# Reading a nanobody interface on a MarR family regulator

An arginine sits where a helix gives way to a short loop in our target, a DNA-binding MarR family transcriptional regulator from Micrococcales. Its side chain offers a binder both a charged tip and a long surface to lean on. Our binder is a 114-residue nanobody. All structures and binding outcomes here are computed, not measured.

Target sequence: MTEKALAVDAWEALFRAQVSVLRQLTAEFPTNEISFTEYDVLFNLSRADGRRLRIRDLIPHLLLSQPSVSRLIDRLAQRGLVEKLPDATDARGTIVALTPAGYELFKRVAVNHVESISRRVGGRLSPDELAELTALCRRLRD

Starting nanobody: QVQLQESGGGLVQAGGSLRLSCAASGSIDNIFSMGWYRQAPGKQREFVAISNDFGTDYAGSVKGRFTISRDNAKNTVYLQMNSLEPEDTAVYYCNVYANFKDYWGQGTQVTVSA

The predicted pose of the binder on its target:
Amino acid sequence: MTEKALAVDAWEALFRAQVSVLRQLTAEFPTNEISFTEYDVLFNLSRADGRRLRIRDLIPHLLLSQPSVSRLIDRLAQRGLVEKLPDATDARGTIVALTPAGYELFKRVAVNHVESISRRVGGRLSPDELAELTALCRRLRD
Amino acid sequence: QVQLQESGGGLVQAGGSLRLSCAASGSIDNIFSMGWYRQAPGKQREFVAISNDFGTDYAGSVKGRFTISRDNAKNTVYLQMNSLEPEDTAVYYCNVYANFKDYWGQGTQVTVSA
């Protein structure tokens, strides 16, 4: 069996689910302290070793283009939520590190955002289905 | 590179208890999630329990009997398995998600006899 029909169906379902869920999560996001896209940067840094990443390594985990990411990082740095550091191995590279203040803000906002995720994603699927979805999506990102 | 070492499996009679451990080592200092999966012969690997920065969750079949916990200083996750039943017999796998990658242990056998 070639898998073409199933691959197309799986792609279409994944894409439509992502669009729908993202719209719902964005609409519910509490923007009084930081924007949804600012939160996404802090979240991805919080998942990295040392809570830091090169900008070029951060970008694939975000929804934004490279120019938008640089401006976003500058704004976060001005607020003391991240720190820009030189890359000792690449003079043109920049490392972005989450500050203690940035991590504390991330955690505070995460409480409300996780509740929204629990409703929009968790309420529709069993724990077994959530775990399988996670595993399948991570394989696709390889 | 991350390496996982599982321990604590074995043979136990129904109603008994076991505690599984999984220690993560290597070039890693910030683990997002740690969890347990299991696979019985001829079946697909299935979710058992997960712990991340936002809480814990369990498969319905083990909720109330199994408890997941983490020691972040040691990068170690535990699975306390109580009130074991023969249907819990499986190879149990540790899963770690860190630096945007999944890591899997080699598995430890748990056998529950009637």

Numbering runs sequentially along each chain, without an antibody scheme, making that arginine Arg47. Each step alters the baseline, the best nanobody so far, in its binding loops, CDR1 to CDR3.

## Alanine 59 to leucine

Ala59 in CDR2 just grazes the target's Asp128. Is predicted binding better after changing it to leucine, or not?

It is far worse, and no reliable bound arrangement emerges. A bulky, greasy side chain probably fits poorly beside that carboxylate.

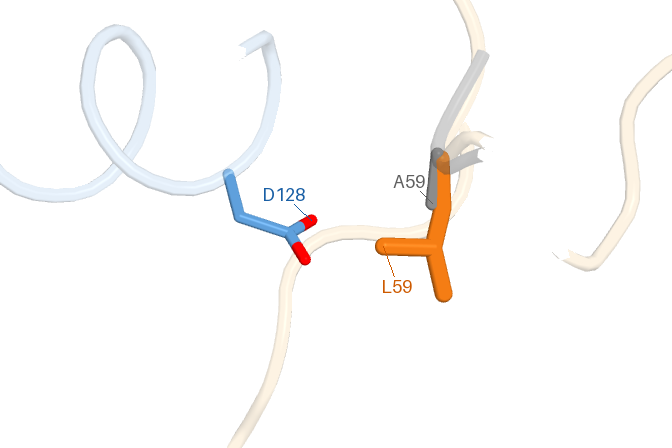
Alanine 59 to leucine overlaid on the earlier pose near target Asp128, with the old side chain gray, the new one orange and target residues blue. Throughout, dashed lines are the polar contacts of just the one model drawn; the discussion ignores those that don't recur across predictions.

## Aspartate 29 to serine, tyrosine 97 to leucine

Asp29 in CDR1 makes backbone-mediated hydrogen bonds with target Asp49 and Gly50, despite sharing Asp49's charge. Tyr97 in CDR3 hydrogen-bonds to target Arg47 and rests against Arg138. Do serine at 29 and leucine at 97 leave affinity intact?

No, predicted affinity drops sharply, and the nanobody's placement becomes uncertain. Losing tyrosine's ring and hydroxyl may matter, but either substitution could be responsible.

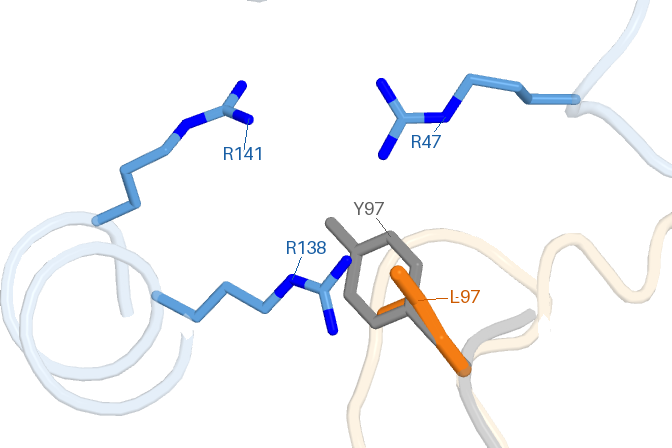
Tyrosine 97 to leucine overlaid on the earlier pose, with target Arg47, Arg138 and Arg141.

## Phenylalanine 32 to isoleucine, phenylalanine 100 to asparagine

Phe32 in CDR1 lies against target Phe43 and Arg47, while Phe100 in CDR3 nestles among target Asn44, Arg47, Ala48, Leu53 and His61. Do isoleucine at 32 and asparagine at 100 make the nanobody bind better?

No, it is predicted to bind far worse, with no convincing complex. Removing both rings plausibly strips away much of the packing around Arg47.

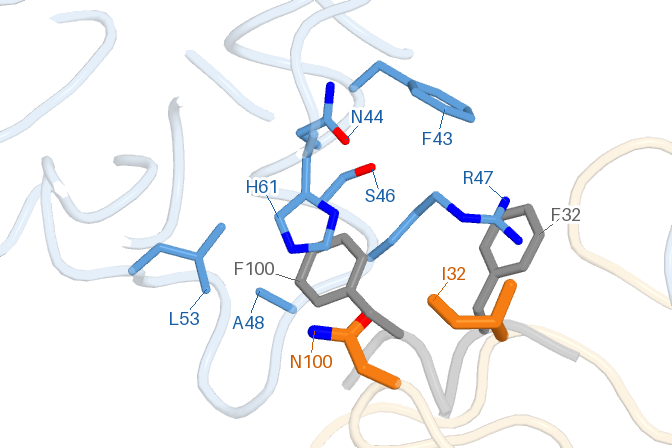
Phenylalanine 32 to isoleucine and phenylalanine 100 to asparagine, with target residues including Phe43, Arg47 and Leu53.

## Isoleucine 28 to valine, phenylalanine 100 to tryptophan

Ile28 in CDR1 only brushes target Asp49, and Phe100 occupies the pocket just described. Do valine at 28 and tryptophan at 100 make the nanobody stickier?

Yes, stickier in the prediction, and both enter the baseline. Trp100 keeps the pocket contacts and adds a hydrogen bond to target Asn44, while the binder's Asn99 eases away from Asp49. The larger ring, with its NH donor, is the likelier contributor, though this step alone cannot show that.

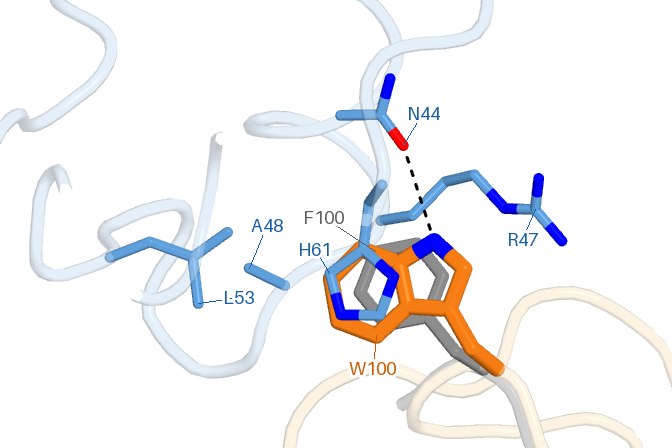
Phenylalanine 100 to tryptophan among target Asn44, Arg47, Ala48, Leu53 and His61.

## Tryptophan 100 to phenylalanine

Trp100 now fills that pocket and bonds to target Asn44. Is binding better after restoring phenylalanine while keeping Val28?

No, predicted binding is worse. Phenylalanine touches the same neighbors but cannot make the Asn44 bond, and the binder's Asp29 loses its bond to Gly50. This isolates tryptophan's advantage, which probably lies in its size, its donor or both.

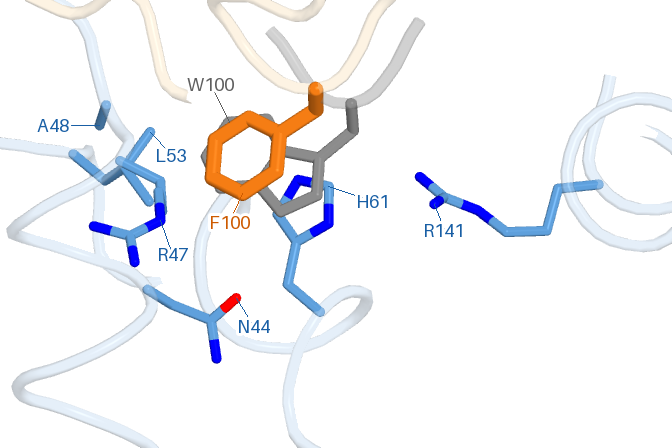
Tryptophan 100 to phenylalanine, with target residues including Asn44, Leu53 and His61.

## Aspartate 102 to histidine

Asp102 in CDR3 forms a salt bridge with target Arg138. Does histidine here leave affinity intact?

No, computed affinity falls steeply, with no dependable pose. Histidine is mostly neutral and presumably cannot replace a negative charge facing arginine.

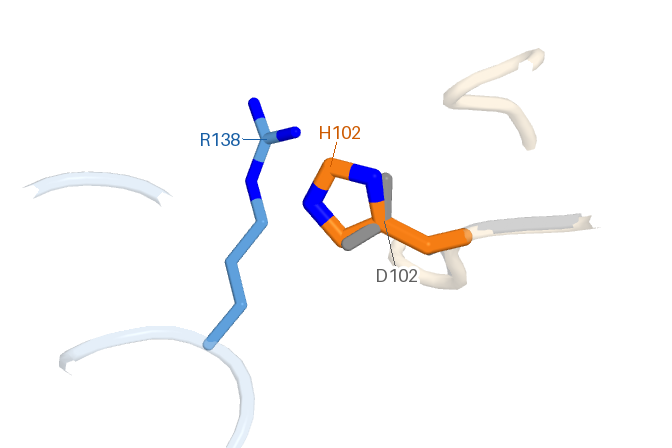
Aspartate 102 to histidine overlaid on the earlier pose, beside target Arg138.

## Phenylalanine 32 to leucine, phenylalanine 54 to isoleucine

Phe32 meets target Phe43 and Arg47, and Phe54 in CDR2 covers target Val114. Do leucine at 32 and isoleucine at 54 improve binding?

No, modelled binding is much worse, and the nanobody cannot be placed reliably. Both replacements remain hydrophobic, suggesting that ring shape or reach matters at one position or both.

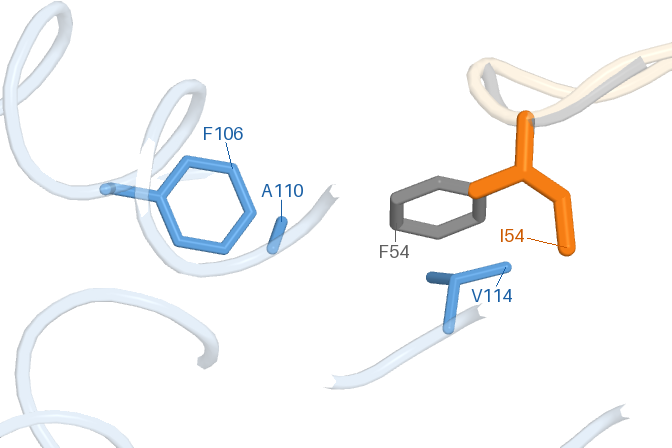
Phenylalanine 54 to isoleucine overlaid on the earlier pose, with target Phe106, Ala110 and Val114.

## Aspartate 29 to serine, asparagine 30 to aspartate

In CDR1, Asp29 holds target Asp49 and Gly50, while Asn30 makes backbone-mediated hydrogen bonds with Ser46, Ala48 and Asp49. Do serine at 29 and aspartate at 30 make the nanobody stickier?

No, it is predicted to be far less sticky. Ser29 bonds to Asp49 and Gly50, and Asp30 bonds to the backbone of target Gly50 and Arg51, with a salt bridge to the latter. However, Asn30's original bonds vanish and the new charge lies near Asp49. Those costs may outweigh the gains.

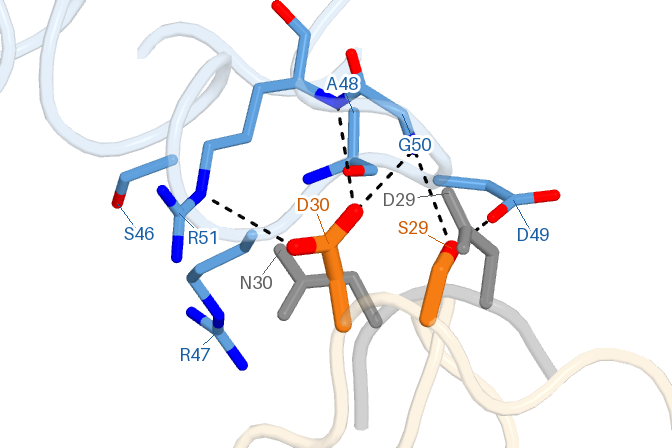
Aspartate 29 to serine and asparagine 30 to aspartate, along target Ser46 through Arg51.

## Tyrosine 58 to glycine

Tyr58 in CDR2 hardly reaches target Pro127. Is binding better with glycine here, or not?

Not better; the prediction is about unchanged, so the baseline keeps tyrosine. Gly58 remains marginal, while the binder's Asn30, Phe54 and Asp57 gain contacts with target Arg47, Ala110 and Pro127, respectively. This ring apparently contributes little.

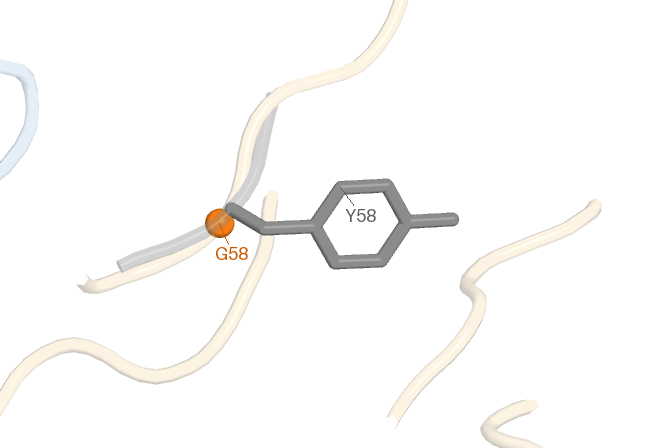
Tyrosine 58 to glycine, with no target residue near enough to draw.

## Asparagine 99 to tryptophan

Asn99 in CDR3 now only skims target Asp49. Does tryptophan here preserve affinity?

No, expected affinity drops a long way. Trp99 reaches target Leu53 and the pose shifts, bringing Phe54 onto target Phe43 and Trp100 onto Arg141. Trp100 loses Asn44, and Asp29 loses its Gly50 bond. The added bulk seems to displace more useful contacts.

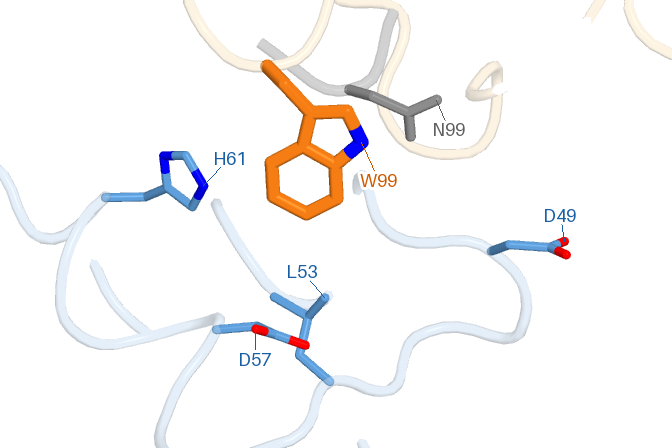
Asparagine 99 to tryptophan, with target Asp49, Leu53, Asp57 and His61.

## Asparagine 30 to histidine, phenylalanine 54 to asparagine

Asn30 bonds to target Ser46, Ala48 and Asp49, and Phe54 leans on target Val114. Do histidine at 30 and asparagine at 54 make the nanobody bind better?

No, predicted binding is far worse, without a trustworthy complex. Histidine may misfit the backbone, or polar asparagine may suit Val114 poorly; the effects cannot be separated.

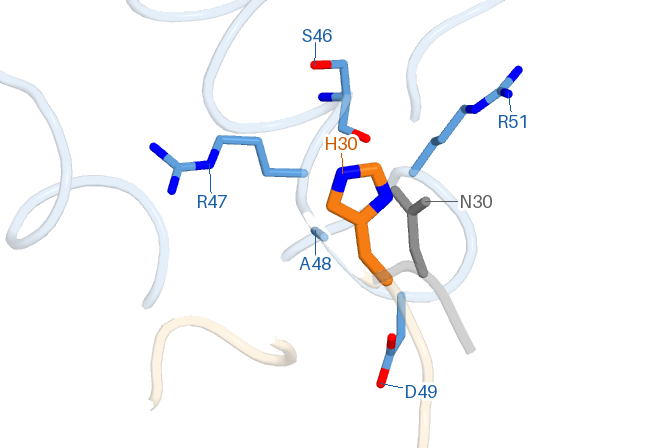
Asparagine 30 to histidine overlaid on the earlier pose, near target Ser46, Ala48 and Asp49.

## Aspartate 29 to leucine

Asp29 hydrogen-bonds to the target loop while sitting close to the like-charged Asp49. Does leucine make the nanobody stickier?

No, less sticky as modelled. Leu29 still touches Asp49, but this position's hydrogen bonds disappear, as does Trp100's bond to Asn44. Those bonds seem worth more than relief from charge repulsion.

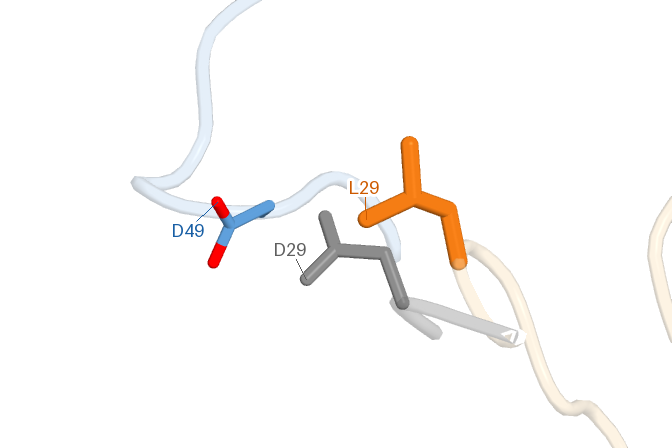
Aspartate 29 to leucine beside target Asp49, with the old binder overlaid on the new pose.

## Tyrosine 97 to valine, aspartate 102 to asparagine

In this baseline, Tyr97 lies along target Arg138 and hydrogen-bonds to Arg141, while Asp102 pairs with Arg138. Is binding better with valine at 97 and asparagine at 102?

No, it is computed to be far worse, and the bound position is unclear. Arg138 probably misses the ring, the opposite charge or both.

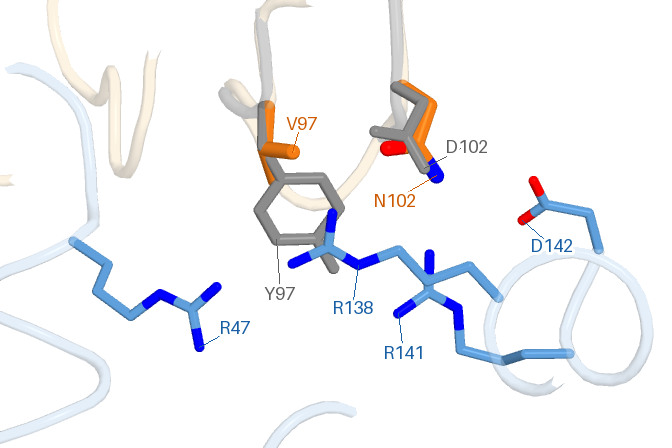
Tyrosine 97 to valine and aspartate 102 to asparagine overlaid on the earlier pose, near target Arg138 and Arg141.

## Phenylalanine 54 to leucine

Phe54 rests on target Val114. Does leucine, with no other substitution, leave affinity intact?

No, predicted affinity falls greatly, and no credible pose remains. Hydrophobicity alone looks insufficient here; the broad, flat ring probably supplies the fit.

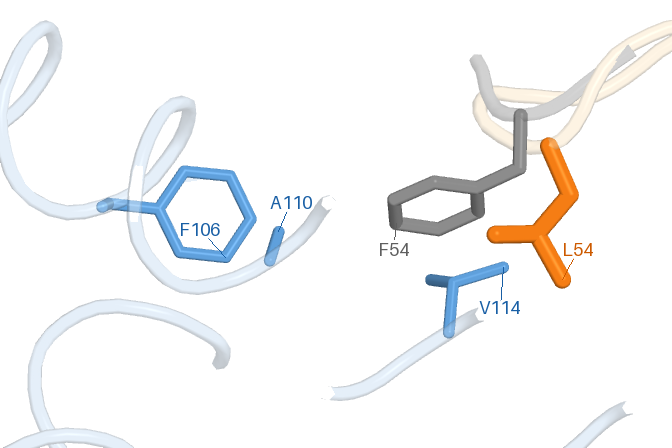
Phenylalanine 54 to leucine overlaid on the earlier pose, with target Phe106, Ala110 and Val114.

## Phenylalanine 32 to methionine, tyrosine 97 to histidine

Phe32 contacts target Phe43 and Arg47, and Tyr97 contacts target Arg138 and Arg141. Do methionine at 32 and histidine at 97 improve binding?

No, modelled binding is much worse. Met32 keeps Arg47, which the binder's Asn30 now also leans on, but loses Phe43. His97 touches and hydrogen-bonds to Arg138 but loses Arg141. Reduced aromatic surface at either position could explain the decline.

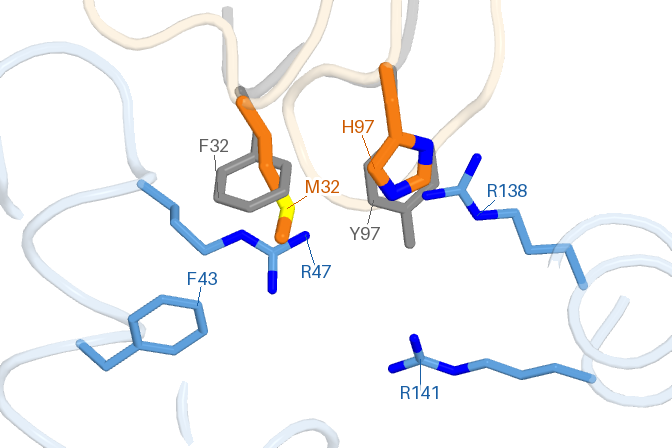
Phenylalanine 32 to methionine and tyrosine 97 to histidine, with target Phe43, Arg47, Arg138 and Arg141.

## Alanine 59 to threonine

Ala59 still makes only glancing contact with target Asp128. Does threonine make the nanobody stickier?

Yes, it is predicted to be stickier, and Thr59 joins the baseline. It hydrogen-bonds to Asp128. A small side chain with a hydroxyl plausibly suits this carboxylate where bulky, nonpolar leucine does not.

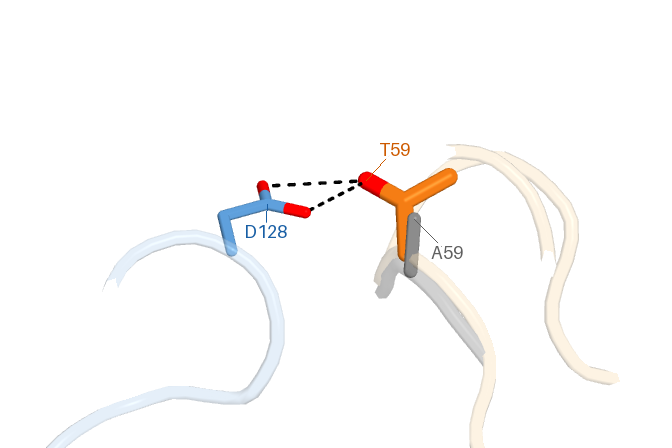
Alanine 59 to threonine beside target Asp128.

## What this target wants from a binder

The best design overall carries isoleucine 28 to valine, alanine 59 to threonine and phenylalanine 100 to tryptophan. It is predicted to bind better than the start, with moderate confidence in its interface.

Final nanobody: QVQLQESGGGLVQAGGSLRLSCAASGSVDNIFSMGWYRQAPGKQREFVAISNDFGTDYTGSVKGRFTISRDNAKNTVYLQMNSLEPEDTAVYYCNVYANWKDYWGQGTQVTVSA

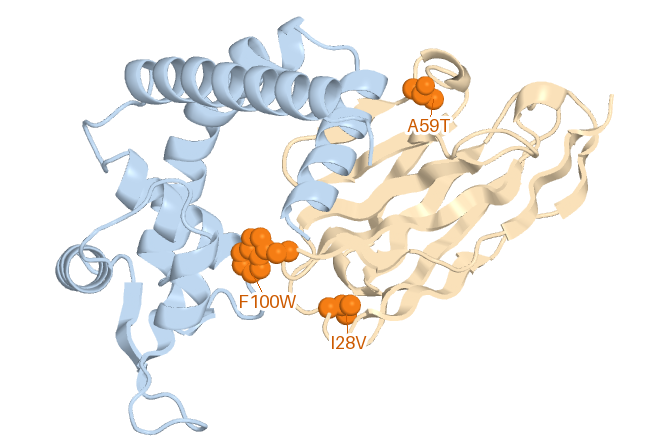
The final complex, with the target pale blue, the binder pale orange and the changed side chains as orange spheres.

The predictions favor tryptophan at binder position 100, in the pocket beside target Arg47. Its Asn44 bond is absent from the final model, so packing may be the steadier benefit. They also favor a small hydrogen-bond donor at 59 facing Asp128, a negative charge at 102 facing Arg138, an aromatic ring at 54 over Val114, and a hydrogen-bonding residue at 29 along the target loop.

Keeping the binder's Asn30, Phe32 and Tyr97 looks prudent, although each is changed only alongside another residue, and Val28 has no demonstrated benefit of its own. The predictions disfavor greasy bulk at 59, a large ring at 99, aliphatic replacements for the contacting rings, and giving up the CDR1 hydrogen bonds to remove a repulsion or gain a salt bridge.